Nanobody changes against a Nitrospirota single-stranded DNA-binding protein

The site on this single-stranded DNA-binding protein from Nitrospirota mixes hydrophobic patches on its strands with acidic and basic side chains. A binder has to cover the greasy parts without leaving charged groups buried and unpaired. The structures here were modelled, so every effect on binding is a prediction rather than a measurement.

Target sequence: MLQVADLVSHPEQYNRQVVVVVGQVADLQTATNRRGKSFYGFLLKDTNGAVKVIGKGKTLVQNGENIVVEGKFSRLRRTGRAIIYNEIQARRILSLDRFSSELIG

Starting nanobody: QVQLVETGGGLVQAGGSLRLSCATSGFTFRYYAMGWYRQAPGKERELVASISSGGDTDYADSVKGRFTISRDNAKNTISLEMNSLKPDDTAVYYCNIDWGPFGGLGNWGQGTQVTVSS

Structure prediction before any mutation:
């Protein structure tokens, strides 16, 4: 399990890999794309860095929540007209605030 | 909360120029790609220019060479310089975070009207 700082300090090392990263949710947004599908996006941050997280569907996380994100990390992703740096495409999210800290592995 | 305030629109003759500005707050601006979108009456909102967190830009074919997007991370603003304006550029212009194929998320500003007369 990685810290956000590990990703942003060594992005080529983790590029295109599934990572498991701990951090705090900031800047949560949800919306529907042009094809009518729901999505969410937020900043996953710790004291030394931040990475963007996107995911499909609706999410139960809230700003300020401590979470673990499992997903594919991209150092740089070109998609449509966007060039996006340091992003996790989330597969699973676990809230640490709704689970015992002794169970985090 | 994400807040987005667009300014700088107006009425201009074909061939003219305008500069739009977008003031942002409520998010950590420097981490995000940003985009300018436009919506003409009866049409869907479309992304016309995008700028990455690192300053890389991309444009819709219809505006390439005429529009320039820029950002100021110190002021949390983006701008759109529009040159050689055409009547087809007439629309309400909006800024937002550009999440790529997810488009703009969540909250939209009021937009700023650009009207290009022939």
């Amino acid at each position: 399990m990685l810290q956000v700082a590990d990703l942003v300090s060594h992005p080529e090392q983790y590029n295109r890999q599934v990572v498991v990263v701990v951090g705090q949710v900031a800047d949560l947004q949800t919306a529907t794309n042009r094809r009518g599908k729901s999505f969410y996006g937020f900043l996953l941050k710790d004291t030394n860095g931040a990475v963007k997280v996107i995911g499909k569907g609706k999410t139960l996380v809230q700003n300020g929540e401590n979470i673990v994100v499992e997903g594919k990390f991209s150092r740089l992703r070109r998609t449509g007209r966007a060039i996006i740096y340091n992003e996790i495409q989330a597969r699973r999210i676990l809230s640490l605030d709704r689970f015992s800290s002794e169970l985090i592995g | 909360q994400v807040q987005l305030v667009e300014t700088g629109g107006g009425l201009v003759q074909a061939g003219g120029s305008l500069r739009l500005s977008c003031a942002t707050s409520g998010f950590t601006f420097r981490y995000y790609a940003m985009g300018w979108y436009r919506q003409a009456p009866g049409k869907e909102r479309e992304l016309v220019a995008s700028i990455s967190s690192g300053g890389d830009t991309d444009y819709a074919d219809s505006v390439k060479g005429r529009f320039t997007i820029s950002r100021d991370n110190a002021k949390n603003t983006i701008s759109l310089e529009m040159n050689s304006l055409k009547p087809d550029d007439t629309a309400v212009y909006y800024c937002n975070i550009d999440w790529g194929p997810f488009g703009g998320l969540g909250n939209w500003g009021q937009g700023t009207q650009v009207t290009v007369s022939s």

Numbering runs sequentially along each chain, with no antibody scheme, and residues belong to the nanobody unless labelled as the target's. Each variant was built on the baseline, the best design up to that point.

1. D58N+G104D. In CDR2, D58 lay against target R81, while G104 in CDR3 grazed target A31. Introducing the pair gave a decline in predicted binding. N58 added a hydrogen bond to the backbone of target R81, but G106 lost its backbone bond to target T30. That loss may have mattered, though neither change was isolated.

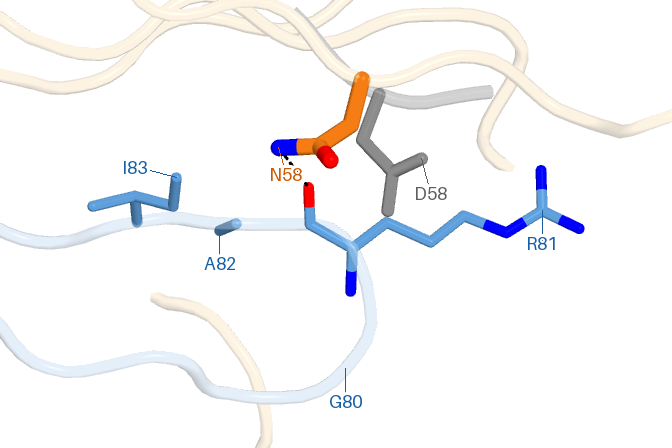
D58N near target R81 and I83, with the old side chain gray, the new one orange and target residues blue. In every panel, a dashed line is a polar contact in that particular model; the text goes by what most predictions agree on, which may be fewer bonds.

2. S50Q. This CDR2 serine made only glancing contact with target R81. Predicted binding with the change held about level, and the baseline stayed. Q50 merely brushed target I83, so the longer side chain apparently found little to grip.

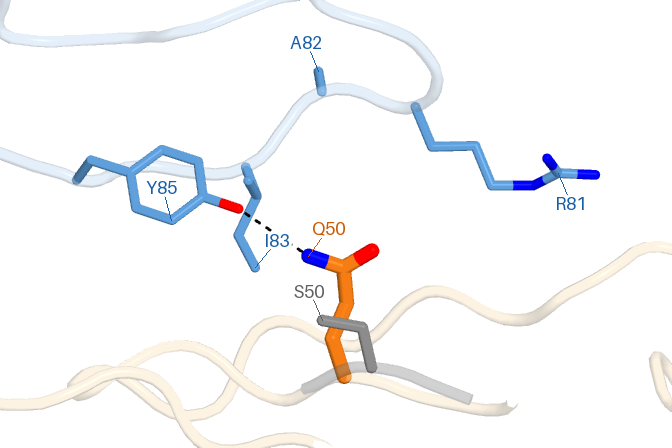
S50Q beside target R81, I83 and Y85.

3. Y32D+F102M. Y32 in CDR1 hydrogen-bonded to target D27 and packed against target D27, L43 and K52; F102 in CDR3 rested on target F39 and I54. Under this variant, the modelled interaction was disfavoured. D32 formed a salt bridge with target K52 and M102 spread along the strands, but the nanobody shifted, and F27 and T28 lost contacts with target D27. The new contacts probably could not repay the disruption of CDR1.

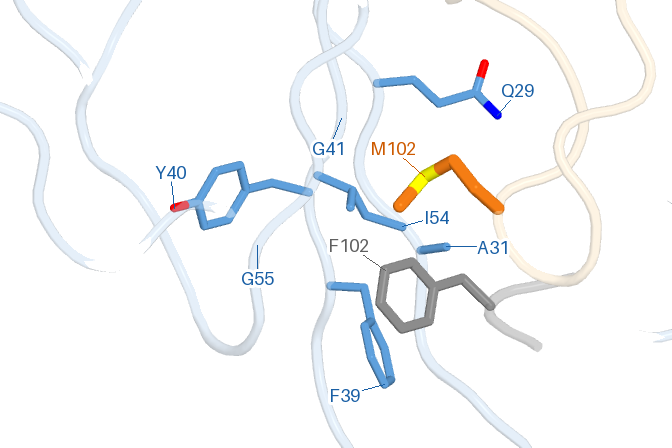
F102M among target Q29, F39, Y40 and I54.

4. F27Q+Y32D. Both CDR1 rings leaned on target D27, with Y32 also reaching target L43 and K52. The complex was predicted to be far weaker than the baseline. No reliable pose emerged, so any explanation is tentative, but removing both rings may have left the loop unanchored.

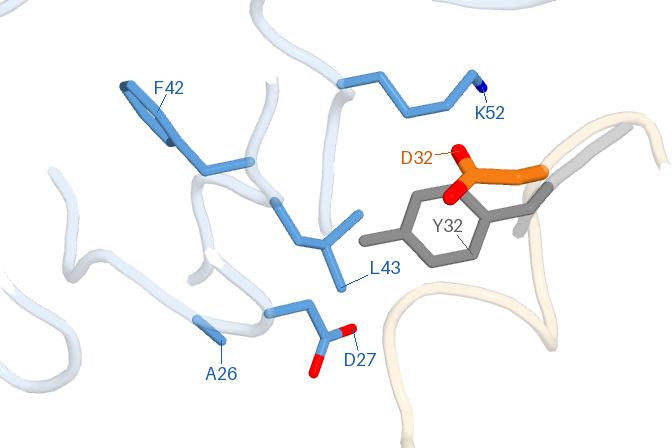
Y32D, overlaid on the earlier pose, near target D27, L43 and K52.

5. Y32K+F102L. These changes replaced the ring spanning target D27, L43 and K52 and the one on target F39 and I54. Introducing them brought a steep decline in predicted binding. The model gave no trustworthy placement. Lysine could in principle pair with target D27, but it lacks a flat face and would sit near target K52.

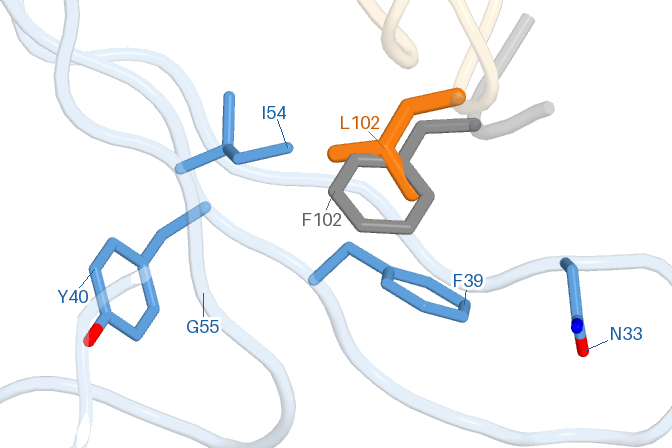
F102L near target F39 and I54.

6. Y32V+D58S. Y32 supplied packing and a hydrogen bond at target D27, and D58 touched target R81. Computed binding worsened sharply, again without a dependable pose. Valine is hydrophobic but short and has no hydroxyl, which hinted that greasiness alone was insufficient at 32, although D58S may have contributed.

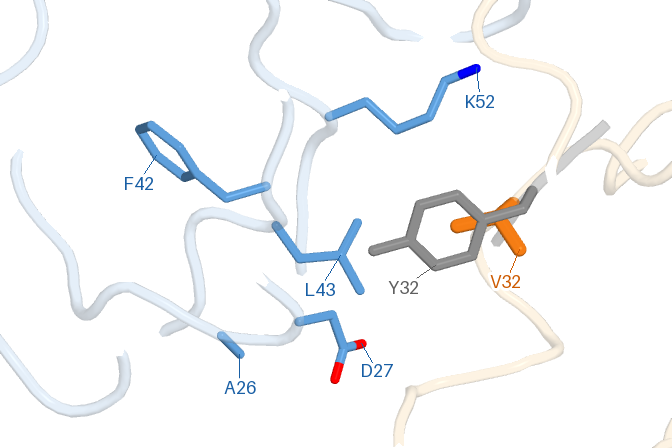
Y32V beside target D27, L43 and K52.

7. Y59E+I97S. Y59 in CDR2 bonded through its backbone to target R81, and I97 in CDR3 skimmed target Q29. The predicted interaction was essentially unaffected, and neither change was kept. E59 retained the bond, as a main-chain contact can, while S97 made no lasting contact. Neither original side chain seemed important.

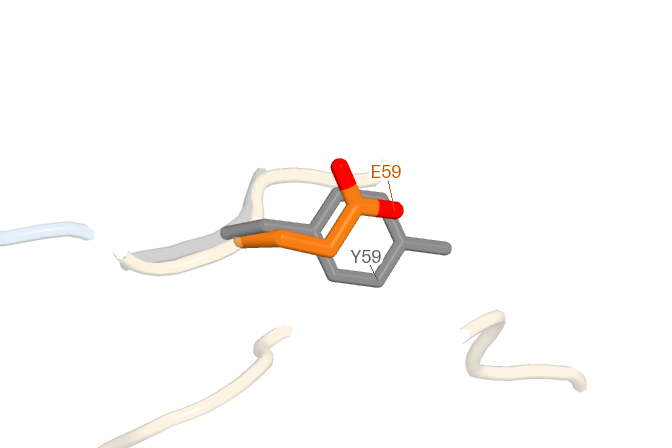
Y59E, with the old nanobody overlaid on the new pose and no target residue close enough to draw.

8. D58F+F102Y. D58 sat against target R81, and F102 against target F39 and I54. The complex was predicted to be tighter, and this variant became the baseline. F58 packed on target I83. Y102 kept the old contacts, reached target G55 and K56, and hydrogen-bonded to target Q89. Either the added hydrophobic cover or the new hydroxyl could have helped.

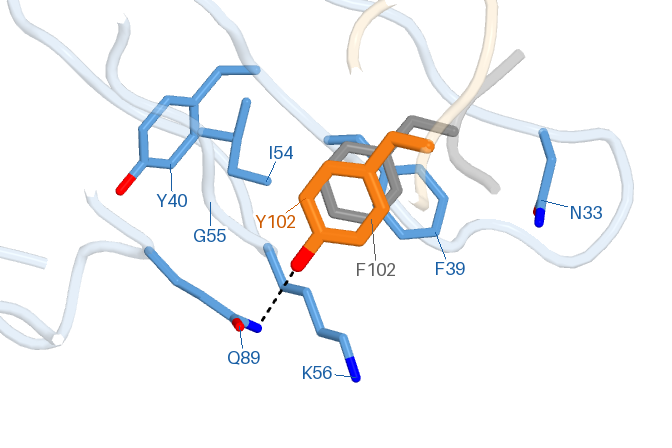
F102Y with target F39, I54, K56 and Q89.

9. G26H+W99I. G26 in CDR1 grazed target D27. W99 in CDR3 lay across target G41, F42, K52 and I54 and hydrogen-bonded to target Q29. Introducing both changes produced a decline in modelled binding. H26 remained peripheral, I99 made no stable contact, and the pose moved. Loss of the broad indole was the likelier cause.

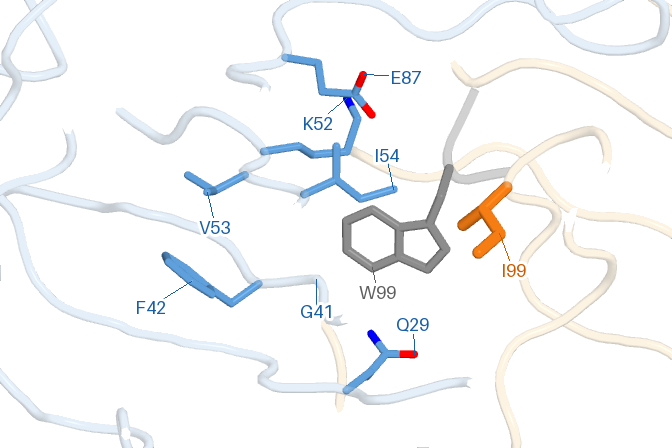
W99I facing target G41, K52 and I54.

10. D56W+P101I. D56 in CDR2 lightly touched target I83 and I84, and P101 in CDR3 packed on target I54. Predicted binding worsened. W56 settled on target I83, but I101 only brushed target T79, and A33 lost contact with target Y85. The extra bulk perhaps failed to compensate for proline's fit against the strand.

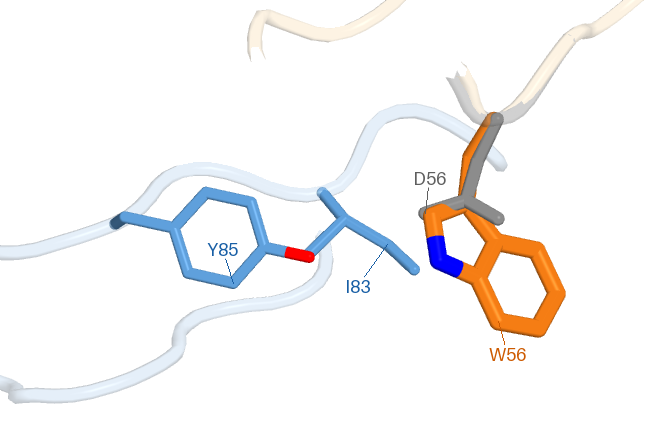
D56W near target I83 and Y85, with the old nanobody overlaid on the new pose.

11. D98N+G100P. In CDR3, D98 hydrogen-bonded to target Y85, while G100 had no persistent partner. Under this variant the predicted interaction was favoured, and both changes were carried forward. N98 bonded to the backbone of target R81. P100 packed on target T79, A82 and I84 and made a backbone bond to target R77. Proline may have stiffened the loop, and asparagine can donate a hydrogen bond where aspartate normally cannot, but their shares were not separated.

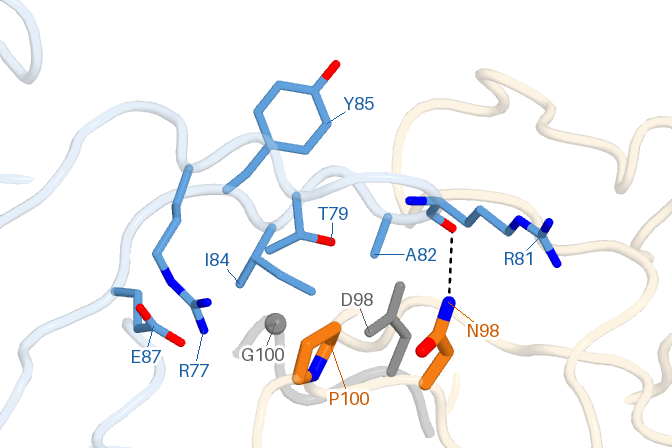
D98N+G100P near target R77, T79, R81, A82 and Y85.

12. Y31F+Y102F. Y31 in CDR1 packed on target L43 and A50 and bonded through its backbone to target K52; Y102 lay on target F39 and I54. The complex was predicted to be about as tight as the baseline, which was retained. F31 preserved those contacts and F102 covered more of the strands, suggesting that neither hydroxyl was essential.

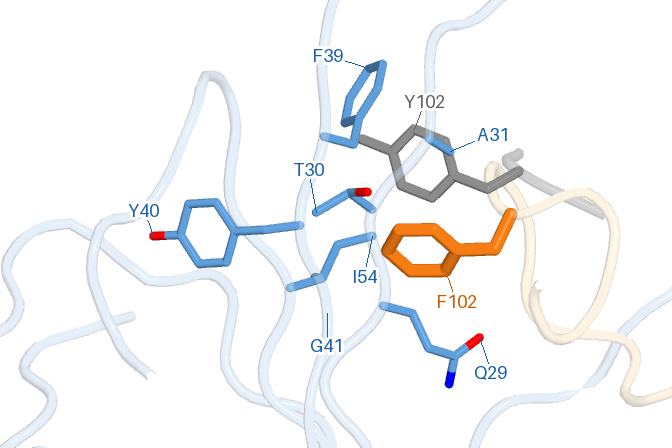
Y102F near target A31, F39 and I54, with the old nanobody overlaid on the new pose.

13. L105V. This CDR3 leucine packed against target Q29 and F39. Introducing valine gave an improvement in predicted binding and a new baseline. V105 itself had no regular target contact, but P100 moved onto target I54, P101 reached target Q29, and S52 met target Y85. The shorter side chain may have let the loop settle differently.

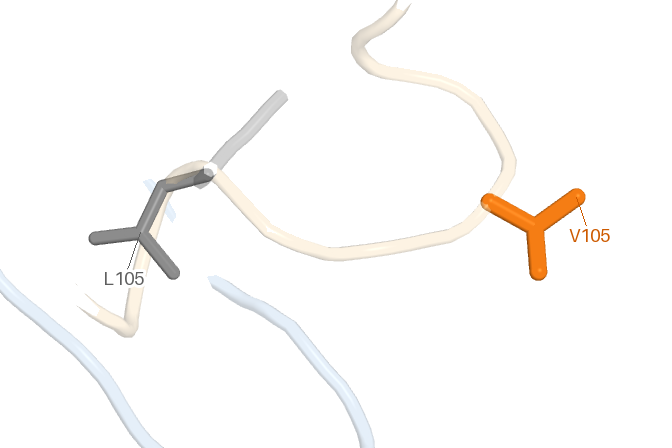
L105V, with the old nanobody overlaid on the new pose and no target residue within drawing range.

14. N98E. N98 hydrogen-bonded to the backbone of target R81. Computed binding held roughly steady, so asparagine stayed. E98 packed against that arginine and formed a salt bridge with it, while P101 lost target Q29 and Y40. The gains and losses plausibly cancelled.

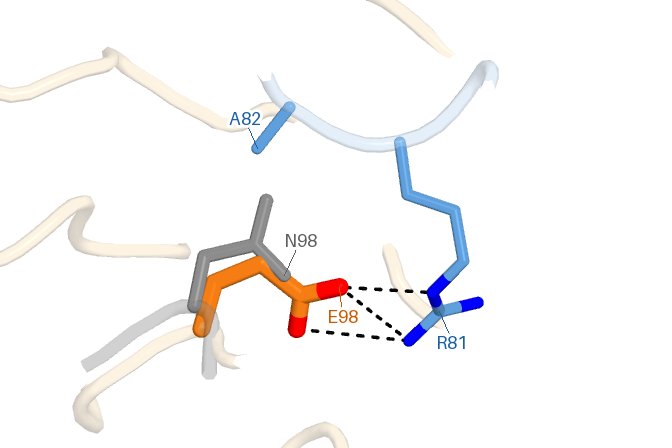
N98E beside target R81 and A82.

15. W99F. In this baseline, W99 covered target G41, K52, V53 and I54 and hydrogen-bonded to target E87. With phenylalanine, the modelled interaction was strongly disfavoured. F99 kept target G41 and I54 and reached target Q29 and F39, but lost the other partners as the pose shifted. Taken with W99I, this suggested a need for the indole's size and perhaps its NH donor.

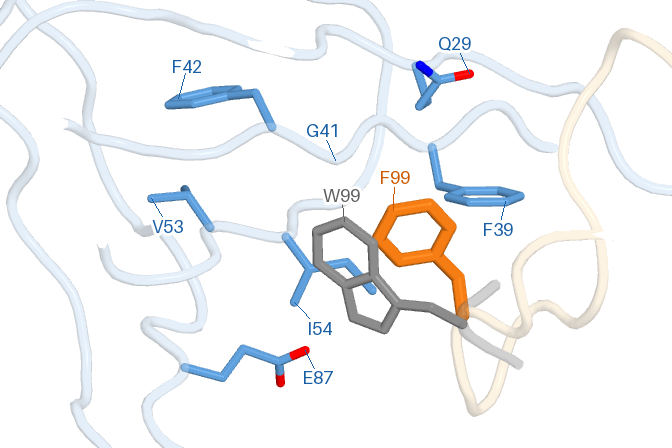
W99F among target F39, G41, I54 and E87.

16. N98Q+G104I. N98 bonded to the backbone of target R81, and G104 just reached target A31. The complex was predicted to be much weaker than the baseline. Q98 kept the bond and I104 found no consistent partner, while P101 came away from target Q29, Y40 and G41. A branched residue replacing glycine may have distorted the loop, though neither change was tested alone.

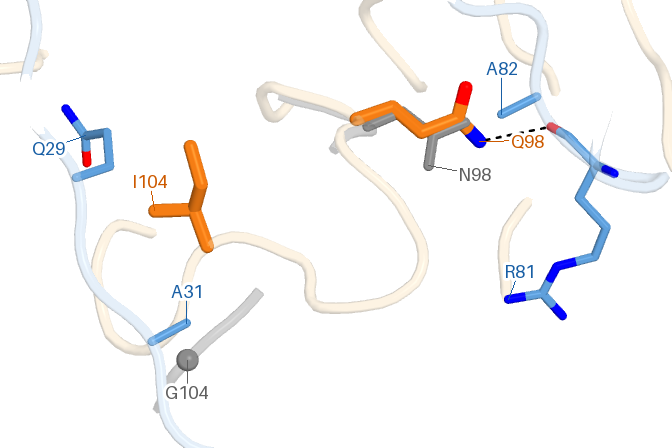
N98Q+G104I near target Q29, A31, R81 and A82.

17. P100G+Y102F. P100 rested on target I54 and Y102 on target Q29. Introducing the pair led to a decline in predicted binding. F102 packed on target F39 and I54, G100 made only faint contacts, and W99 lost target K52, V53 and E87. Since Y102F had been tolerated in variant 12, a looser loop without proline was the more plausible explanation.

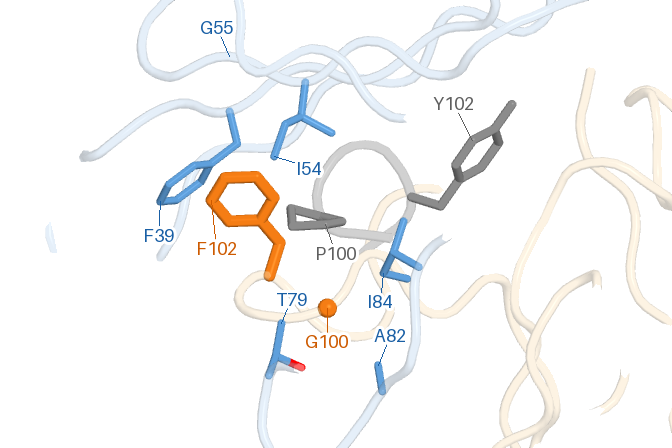
P100G+Y102F near target F39, I54, T79 and A82, with the old nanobody overlaid on the new pose.

18. Y32D. The tyrosine still hydrogen-bonded to target D27 and packed on target D27, L43 and K52. Predicted binding with this single change worsened greatly. D32 made a salt bridge with target K52, but the pose shifted and both Y31 and W99 lost contacts with that lysine. An ion pair apparently could not replace the ring and hydroxyl, consistent with every other variant at 32.

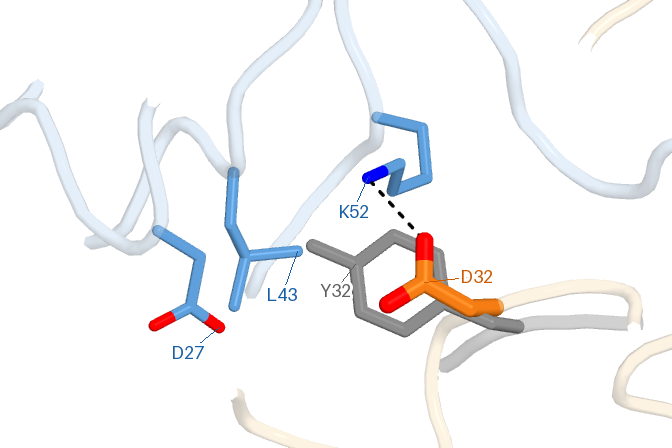
Y32D with target D27, L43 and K52.

19. Y102Q+G104W. Y102 packed on target Q29, and G104 skimmed target A31. Under this variant, the computed interaction was disfavoured. Q102 reached target F39 and I54, and W104 covered target Q29, A31, Y40 and G41. Meanwhile P101 lost target Q29 and Y40, and P100 left target I54, so the tryptophan may have displaced useful packing.

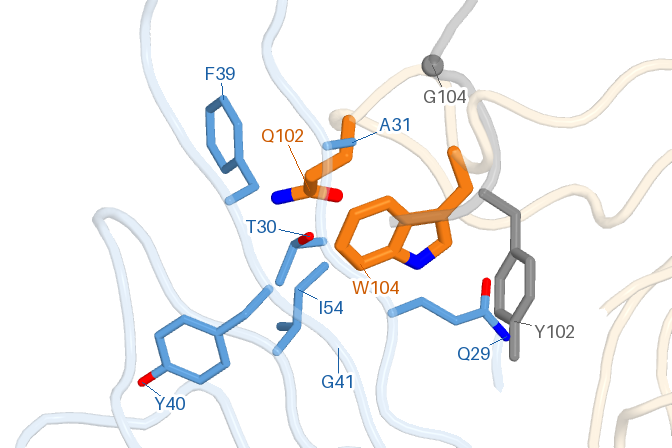
Y102Q+G104W near target Q29, A31, Y40 and I54, with the old nanobody overlaid on the new pose.

The best design was variant 13, carrying D58F+D98N+G100P+L105V+F102Y. Its predicted binding was far better than the start's, and its interface was modelled with confidence.

Final nanobody: QVQLVETGGGLVQAGGSLRLSCATSGFTFRYYAMGWYRQAPGKERELVASISSGGDTFYADSVKGRFTISRDNAKNTISLEMNSLKPDDTAVYYCNINWPPYGGVGNWGQGTQVTVSS

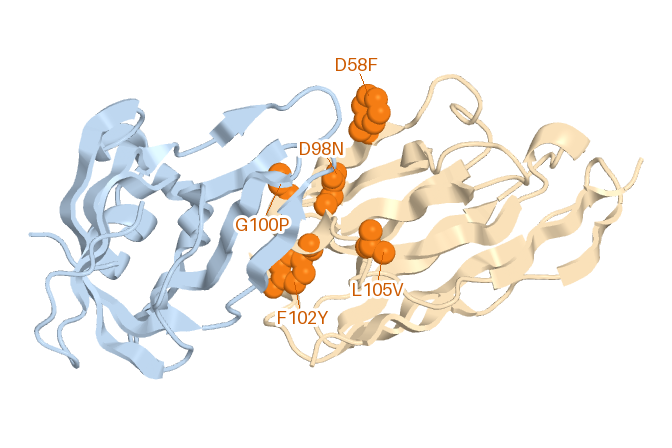
The whole final complex, with the target pale blue, the nanobody pale orange and the changed side chains as orange spheres.

For this target, the predictions favour two aromatic anchors that also hydrogen-bond: Y32 over target D27, L43 and K52, and W99 across target G41 and K52 through I54, reaching target E87. T28 supports them by bonding to target D27, as does a ring at 31 over target L43 and A50.

In CDR3, they favour prolines at 100 and 101 against target I54, glycine at 104, and valine over leucine at 105. Position 102 suited tyrosine or phenylalanine, and 98 accepted asparagine or glutamate facing target R81. In CDR2, F58 packed on target R81 in the final model, while S52 and D56 met target I83 and Y85. Most of these preferences came from paired changes and are less certain than those at 32, 99 and 105.

The predictions argue against shrinking either anchor, trading the ring at 32 for a salt bridge, or adding bulk that pulls the prolines off the target's strands.